A protein surface that mixes exposed phenylalanines with acidic side chains poses a chemical problem: a partner must cover the oily rings without stranding the neighboring charges away from water. Here that surface belongs to a bacterial BrnT family toxin, and the partner is a helical minibinder of 87 residues. All structures and binding effects described here are computed, not measured.

Target sequence: MFDIFADIEGFEWDRGNITKNWEKHRVAYSECEEVFFNEPLIVKEDKEHSTTENRYFILGKTDNDRLLFIVFTLRGKKIRVISARDMSIKERRIYNEKIKKDSEIQK

Starting binder: SEAELEERRRKLREYLRKVIRRVRDDTSVRMMRFILRVAAEMIKAAGKPELLPEVRRAMERLKQPGGGGMSPRDVRELLRRLLRGAE

Computed backbone of the complex, before any changes:
């Protein structure tokens, strides 16, 4: 799954998406980027919504430990964030289980 | 399976070779963080968890102002060490 990022060189931000998640969910575009830089994270393909472009979602955290759910697509060598919001309770449980597993692997 | 693990290791090495060339003296701290983030996930998938501590220390340094004093040359040298460990 993470090999989808092998050729990625940055993020695509324009008037269509740069302020949208702040307006809707108080998520800054810089917080969206931080999720891609921090451990741990979960990335999955969203096959139900991948009709014309492959869509993915990510569960991860910002530099300040804010837990986000982000939907994104890949366009050329760039990540385009479609939506970003705080994790639901169910998503936090999934994410916290990932943290626990990663800690046990390291032992 | 053994074949799947070896394929993941080959992909990890291929990625590492590519990003070593891509990291230049003007590469941003954010891009270096992203590169190491992807490397860490590929290292986990390749069954090489012994490589993770050094990558994680670098990612934590790069979160600090000025990248914690970590230069693009330091990141390239780290990536070369990871490549040797992924052989």
């Amino acid at each position: 799954m993470f090999d989808i990022f092998a050729d990625i060189e940055g993020f695509e931000w324009d008037r269509g998406n740069i302020t949208k998640n702040w307006e809707k969910h108080r998520v800054a575009y810089s917080e969206c980027e931080e999720v891609f830089f921090n451990e741990p994270l979960i990335v999955k393909e969203d096959k139900e919504h991948s009709t014309t472009e492959n869509r993915y979602f990510i569960l991860g955290k910002t530099d300040n430990d804010r837990l986000l759910f982000i939907v994104f697509t890949l366009r050329g060598k760039k990540i385009r964030v479609i939506s970003a919001r705080d994790m639901s309770i169910k998503e936090r449980r999934i994410y916290n289980e990932k943290i626990k597993k990663d800690s046990e692997i390291q032992k | 399976s053994e074949a799947e693990l070896e394929e993941r290791r080959r992909k990890l090495r291929e990625y590492l070779r590519k990003v070593i060339r891509r990291v230049r003296d003007d590469t941003s701290v954010r891009m270096m963080r992203f590169i190491l983030r992807v490397a860490a996930e590929m290292i986990k998938a390749a069954g090489k968890p012994e490589l993770l501590p050094e990558v994680r220390r670098a990612m934590e340094r790069l979160k600090q102002p000025g990248g914690g004093g970590m230069s693009p040359r330091d990141v390239r040298e780290l990536l070369r060490r990871l490549l040797r460990g992924a052989e």

Substitutions are always in the binder, and each design is made from, and compared with, the best design so far.

Does the Val19Arg variant, altered in helix 1, outperform the starting binder?

Result: Yes, it is predicted to bind better, and Arg19 is kept. Valine has no stable contact with the target, whereas arginine hydrogen-bonds to the backbone of target Ala6 and Ile8. Its length and hydrogen-bond donors probably let it use carbonyls that valine cannot.

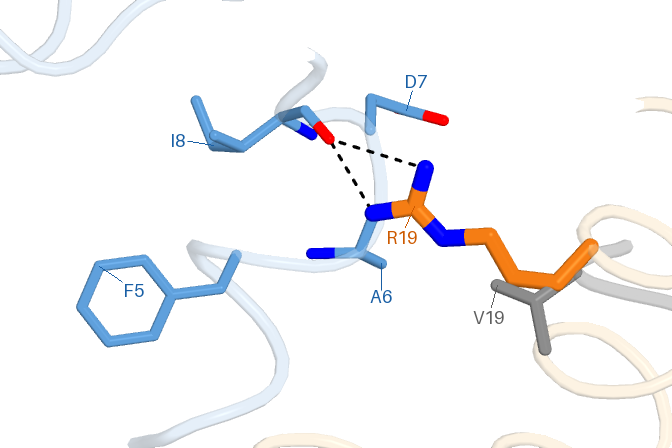
Val19Arg with target Phe5, Ala6, Asp7 and Ile8; close-ups show the old side chain in gray, the new in orange and target residues in blue. Dashes in these pictures mark polar contacts in a single prediction; only those that persist from model to model count as bonds in the text.

How does Met42Phe, in helix 2, alter the interaction?

Result: The modelled interaction is enhanced, and Phe42 is kept. Methionine only grazes target Asp3, while phenylalanine rests against target Phe2, a pairing of rings that may explain the gain. Elsewhere, binder Arg30 gains a hydrogen bond to the target's Ser30 backbone, and binder Arg37 loses its salt bridge to target Glu39.

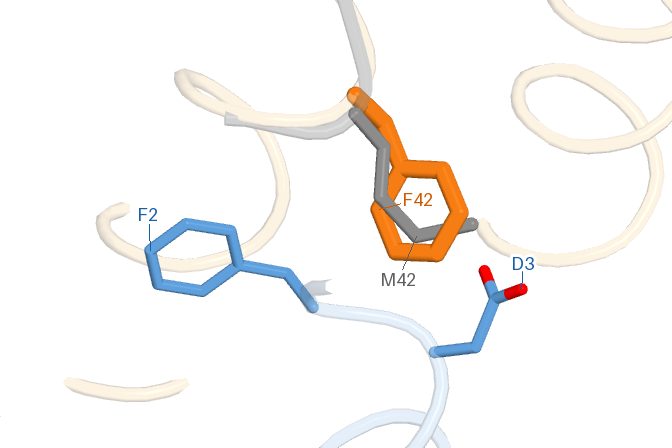
Met42Phe with target Phe2 and Asp3.

What does Tyr15Leu, in helix 1, do to the strength of the complex?

Result: Nothing notable is predicted, so Tyr15 stays. Both side chains lie against target Ala6, suggesting that this small nonpolar contact needs neither a ring nor a hydroxyl.

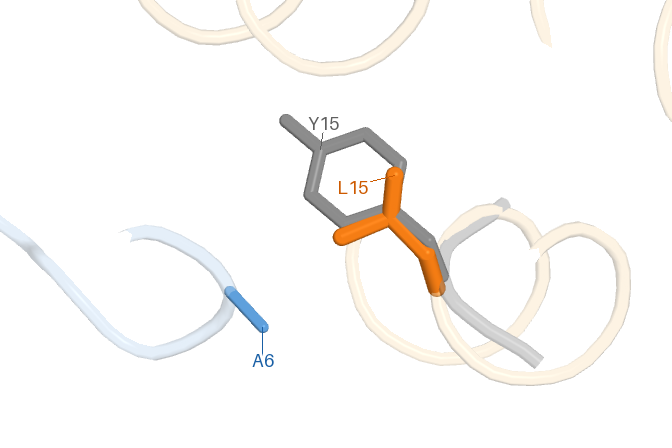
Tyr15Leu with target Ala6.

Does Phe34Ala, in helix 2, weaken the interaction?

Result: Yes, predicted binding falls sharply, and Phe34 stays. Its ring nestles among target Phe5, Ile8, Phe36, Phe37 and Ile79. Alanine reaches only Phe37, presumably leaving this hydrophobic patch largely unfilled.

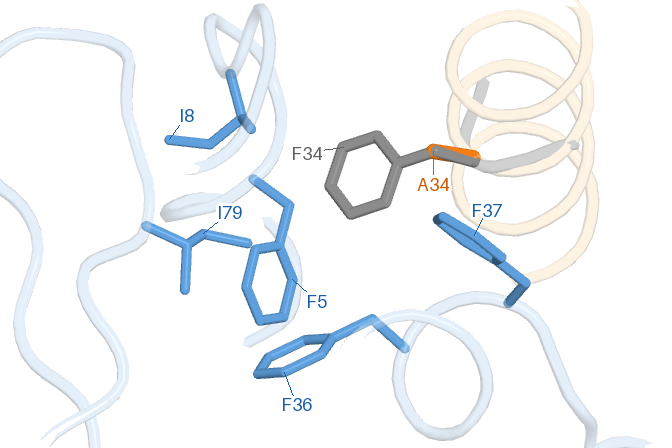
Phe34Ala with target Phe5, Ile8, Phe36, Phe37 and Ile79.

Does Tyr15Arg, in helix 1, outperform the best design so far?

Result: No, it is predicted to bind far worse and is dropped. Arginine gives up tyrosine's contact with target Ala6 and finds no lasting partner. The binder shifts: its Lys11 and Lys18 lose salt bridges to target Asp3 and Asp7, while its Met31 settles against target Ile8, Gly10 and Phe11. Since leucine is tolerated, position 15 seems to need an uncharged packing surface.

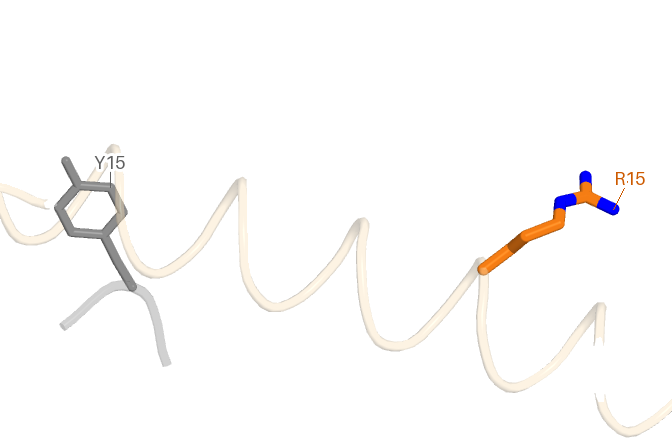
Tyr15Arg, with the old binder laid onto the new pose and no target residue close enough to draw.

How does Arg33Phe, in helix 2, change the interaction?

Result: The computed interaction is greatly diminished, and Arg33 stays. Arginine lies against target Phe37, hydrogen-bonds to target Asn38 and forms a salt bridge with target Asp63. Phenylalanine cannot supply those polar bonds, but this variant cannot be placed reliably on the target, so its contacts are unknown.

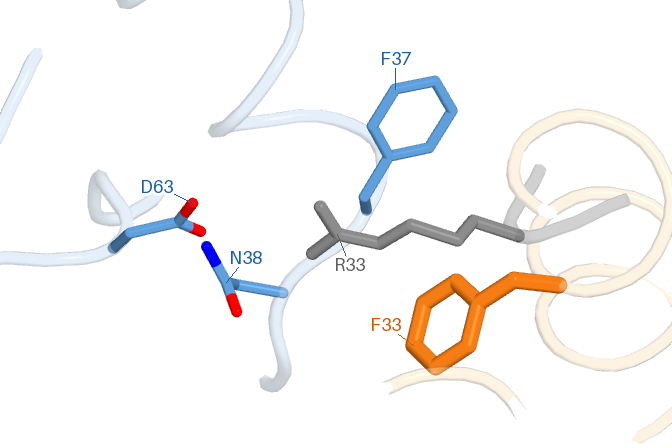
Arg33Phe with target Phe37, Asn38 and Asp63.

What does Arg33Tyr, at the same position, do to the complex?

Result: It greatly weakens predicted binding and is discarded. Tyrosine hydrogen-bonds to target Glu39 but reproduces none of arginine's contacts. Other losses include binder Phe34's contact with target Phe36 and binder Lys11's salt bridge to target Asp3. A hydroxyl on a ring appears a poor replacement for a flexible, charged side chain here.

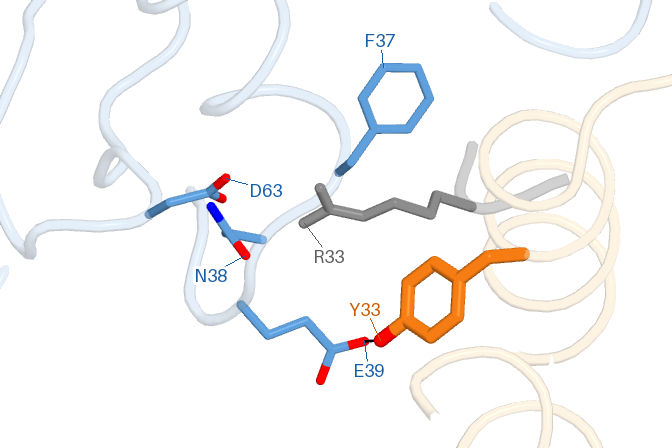
Arg33Tyr with target Phe37, Asn38, Glu39 and Asp63.

Does Met31His, in helix 2, weaken the interaction?

Result: No, the modelled interaction is essentially unaffected, and Met31 stays. Both residues touch target Glu9, and histidine adds a hydrogen bond to it. That bond may merely replace one with water.

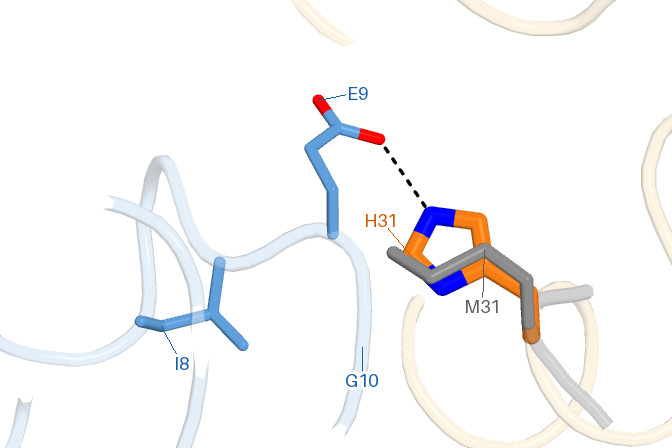
Met31His with target Ile8, Glu9 and Gly10.

Is it fair to say that Arg37Tyr, in helix 2, outperforms the best design so far?

Result: No, it is predicted to underperform, and Arg37 stays. Tyrosine preserves the packing against target Phe37, Asn38, Glu39 and Leu41 and also reaches target Phe2. However, arginine's hydrogen bond to the Asn38 backbone disappears, as does binder Arg33's bond to that residue. The added packing apparently does not repay these polar losses.

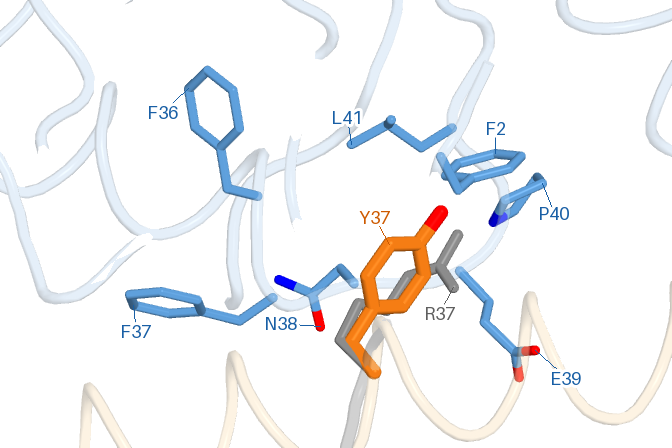
Arg37Tyr with target Phe2, Phe36, Phe37, Asn38, Glu39, Pro40 and Leu41.

How does Arg30Gln, in helix 2, alter the interaction?

Result: Predicted binding is about the same, so Arg30 stays. Glutamine still leans on target Phe37, trades the salt bridge with target Glu33 for a hydrogen bond, and loses the bond to the target's Ser30 backbone. Positive charge seems dispensable here.

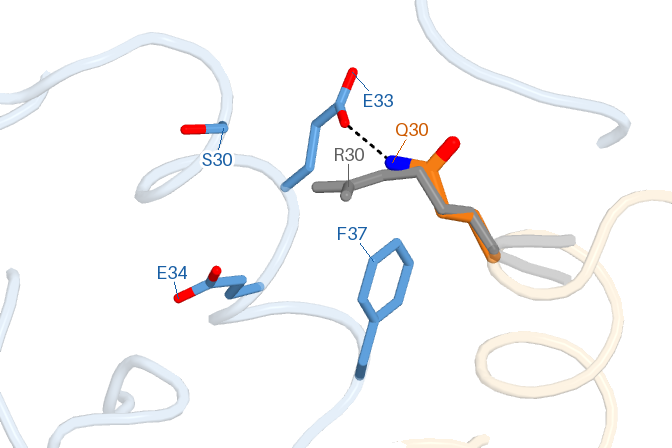
Arg30Gln with target Ser30, Glu33, Glu34 and Phe37.

What does Arg22Asn, in helix 1, do to the strength of the complex?

Result: Little changes in the prediction, and Arg22 stays. Arginine forms a salt bridge with target Asp7 but also sits near the positive target Lys77. The shorter asparagine makes no persistent contact, so the lost attraction and the relieved repulsion may roughly cancel.

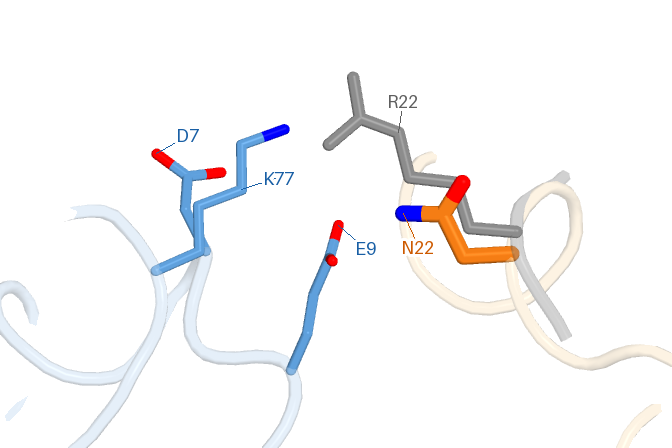
Arg22Asn with target Asp7, Glu9 and Lys77.

Does Arg33Val, in helix 2, weaken the interaction?

Result: Yes, computed binding is much weaker, and Arg33 stays. Valine only brushes target Phe37 and loses the bonds to target Asn38 and Asp63. Binder Arg37 also comes away from Phe37. With small and aromatic replacements both faring poorly, position 33 probably needs arginine's combination of reach, charge and hydrogen bonding.

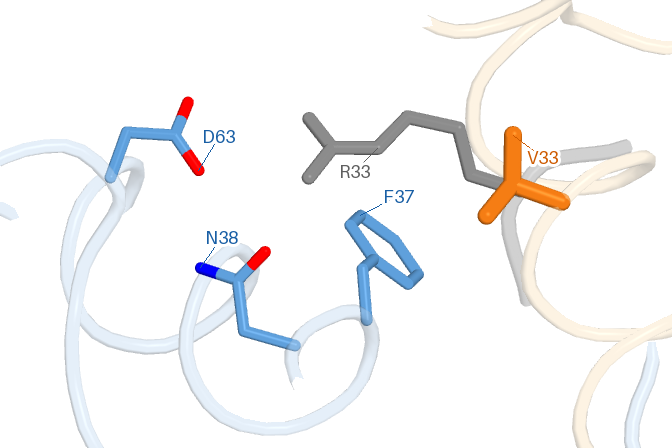
Arg33Val with target Phe37, Asn38 and Asp63.

Does Asp74Glu, in helix 4, outperform the best design so far?

Result: No, predicted binding is on par, and Asp74 stays. Neither residue consistently engages the target, so a longer side chain of the same charge presumably has little to influence.

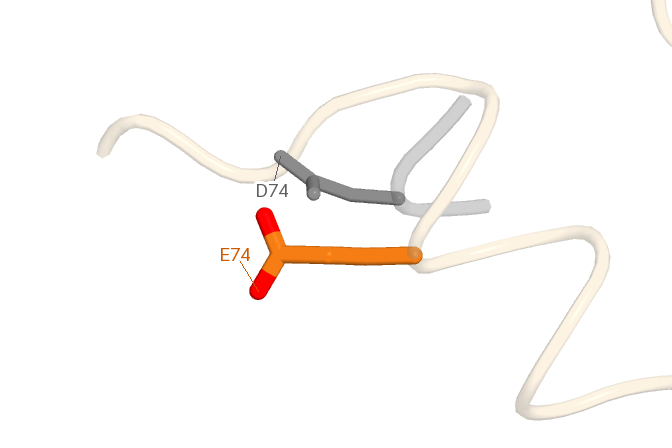
Asp74Glu, with no target residue close enough to draw.

How does Glu41Lys, in helix 2, affect the interaction?

Result: The modelled interaction is severely diminished, and Glu41 stays. Both residues touch target Phe2, and lysine turns a like-charge pairing with target Glu39 into a salt bridge, so the local contacts do not explain the decline. Losses elsewhere may contribute, including binder Lys11's salt bridge to target Asp3 and binder Arg33's packing against target Phe37.

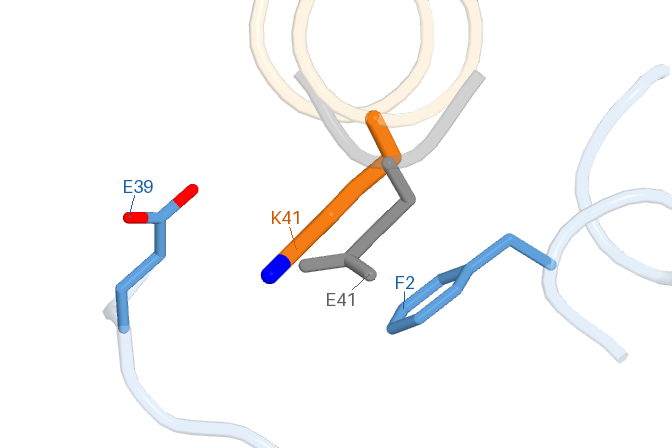
Glu41Lys with target Phe2 and Glu39.

What does Arg30Met, in helix 2, do to the complex?

Result: Its predicted strength hardly moves, and Arg30 stays. Methionine gives up the polar bonds to target Ser30 and Glu33 and lies against target Phe11 and Phe37. Arginine, glutamine and methionine all touch Phe37, which may be what matters at this position.

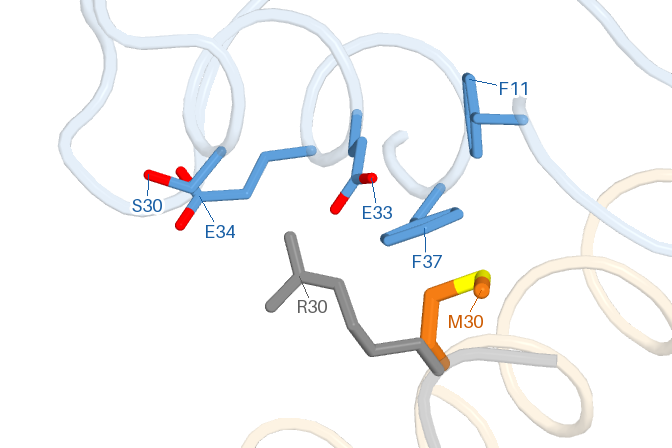
Arg30Met with target Phe11, Ser30, Glu33, Glu34 and Phe37.

Does Lys18Asp + Ala40Leu, in helices 1 and 2 respectively, weaken the interaction?

Result: No, the predicted interaction tightens, and both substitutions are kept. Leucine fits against target Glu39, which alanine scarcely reaches. Aspartate, meanwhile, replaces lysine's packing and salt bridge with target Asp7 by a close approach of like charges. Better packing could outweigh that apparent penalty, but neither substitution is tested alone, so neither can be given the credit.

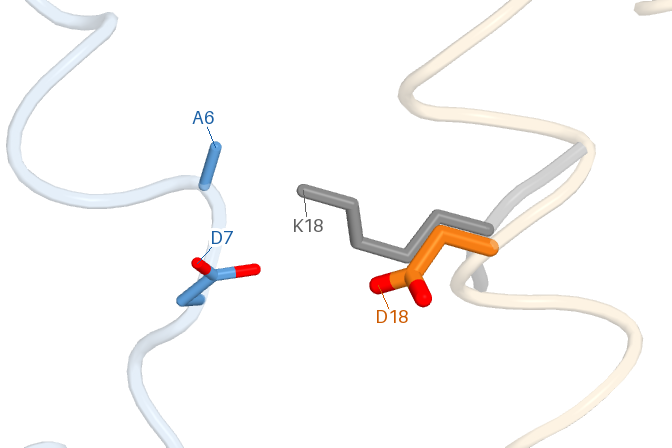
Lys18Asp with target Ala6 and Asp7.

Does Arg19Lys + Glu41Leu, in helices 1 and 2 respectively, outperform the best design so far?

Result: No, it is predicted to bind far worse, and neither substitution is kept. Binder Arg19 by now hydrogen-bonds to the backbone of target Phe5, Ala6 and Ile8, whereas lysine holds only Ala6. Leucine preserves the contact with target Phe2 and removes the like charge near target Glu39. Binder Arg22 and Arg30 also lose salt bridges to target Asp7 and Glu34. Reduced backbone bonding is a plausible cause, but Glu41Lys also fares poorly, so either substitution or both could be responsible.

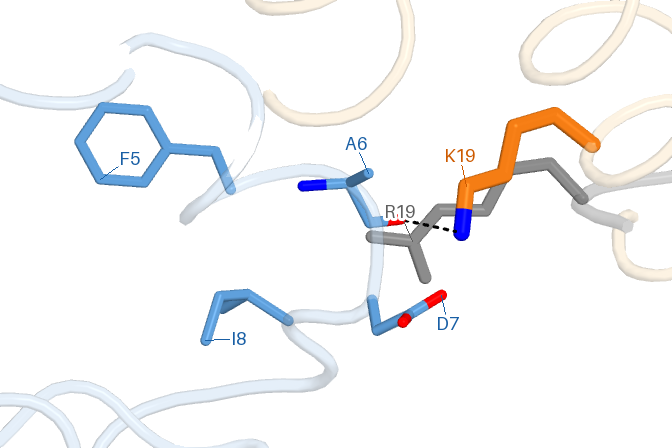
Arg19Lys with target Phe5, Ala6, Asp7 and Ile8.

The best design overall carries Lys18Asp + Val19Arg + Ala40Leu + Met42Phe. It is predicted to bind far better than the starting binder, and its interface is modelled with confidence.

Final binder: SEAELEERRRKLREYLRDRIRRVRDDTSVRMMRFILRVALEFIKAAGKPELLPEVRRAMERLKQPGGGGMSPRDVRELLRRLLRGAE

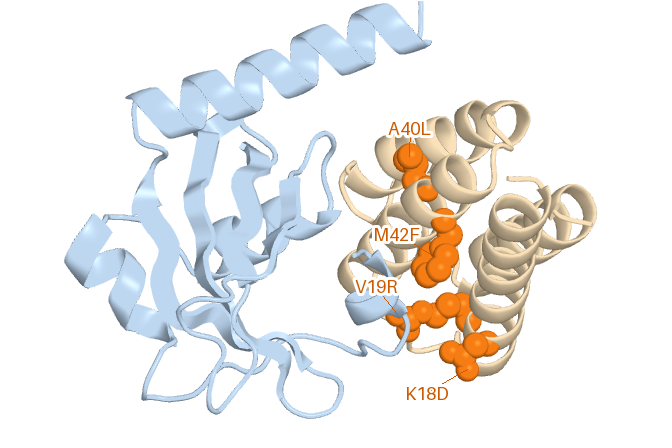
The whole final complex, with the target in pale blue, the binder in pale orange and side chains that differ from the start as orange spheres.

What does this target want from a binder? On helix 2, the predictions favor a large hydrophobic side chain, Phe34, against the target patch of Phe5, Ile8, Phe36, Phe37 and Ile79. Beside it they favor arginines that both pack and make polar bonds: Arg33 toward target Asn38 and Asp63, and Arg37 toward the Asn38 backbone. Phenylalanine is preferred over methionine at binder position 42, although in the final complex it rests on target Asp3 instead of Phe2.

On helix 1, they favor Arg19 to bond with the target's backbone, and an uncharged packing residue such as tyrosine or leucine at position 15. Binder Asp18 and Leu40 are supported only as a pair, while positions 22, 30, 31 and 74 tolerate the substitutions tried.

The predictions argue against shrinking binder Phe34 to alanine, putting aromatic or small nonpolar residues at 33, and placing tyrosine at 37 or arginine at 15. They also favor leaving binder Glu41 in place, even though lysine there offers a salt bridge to the target.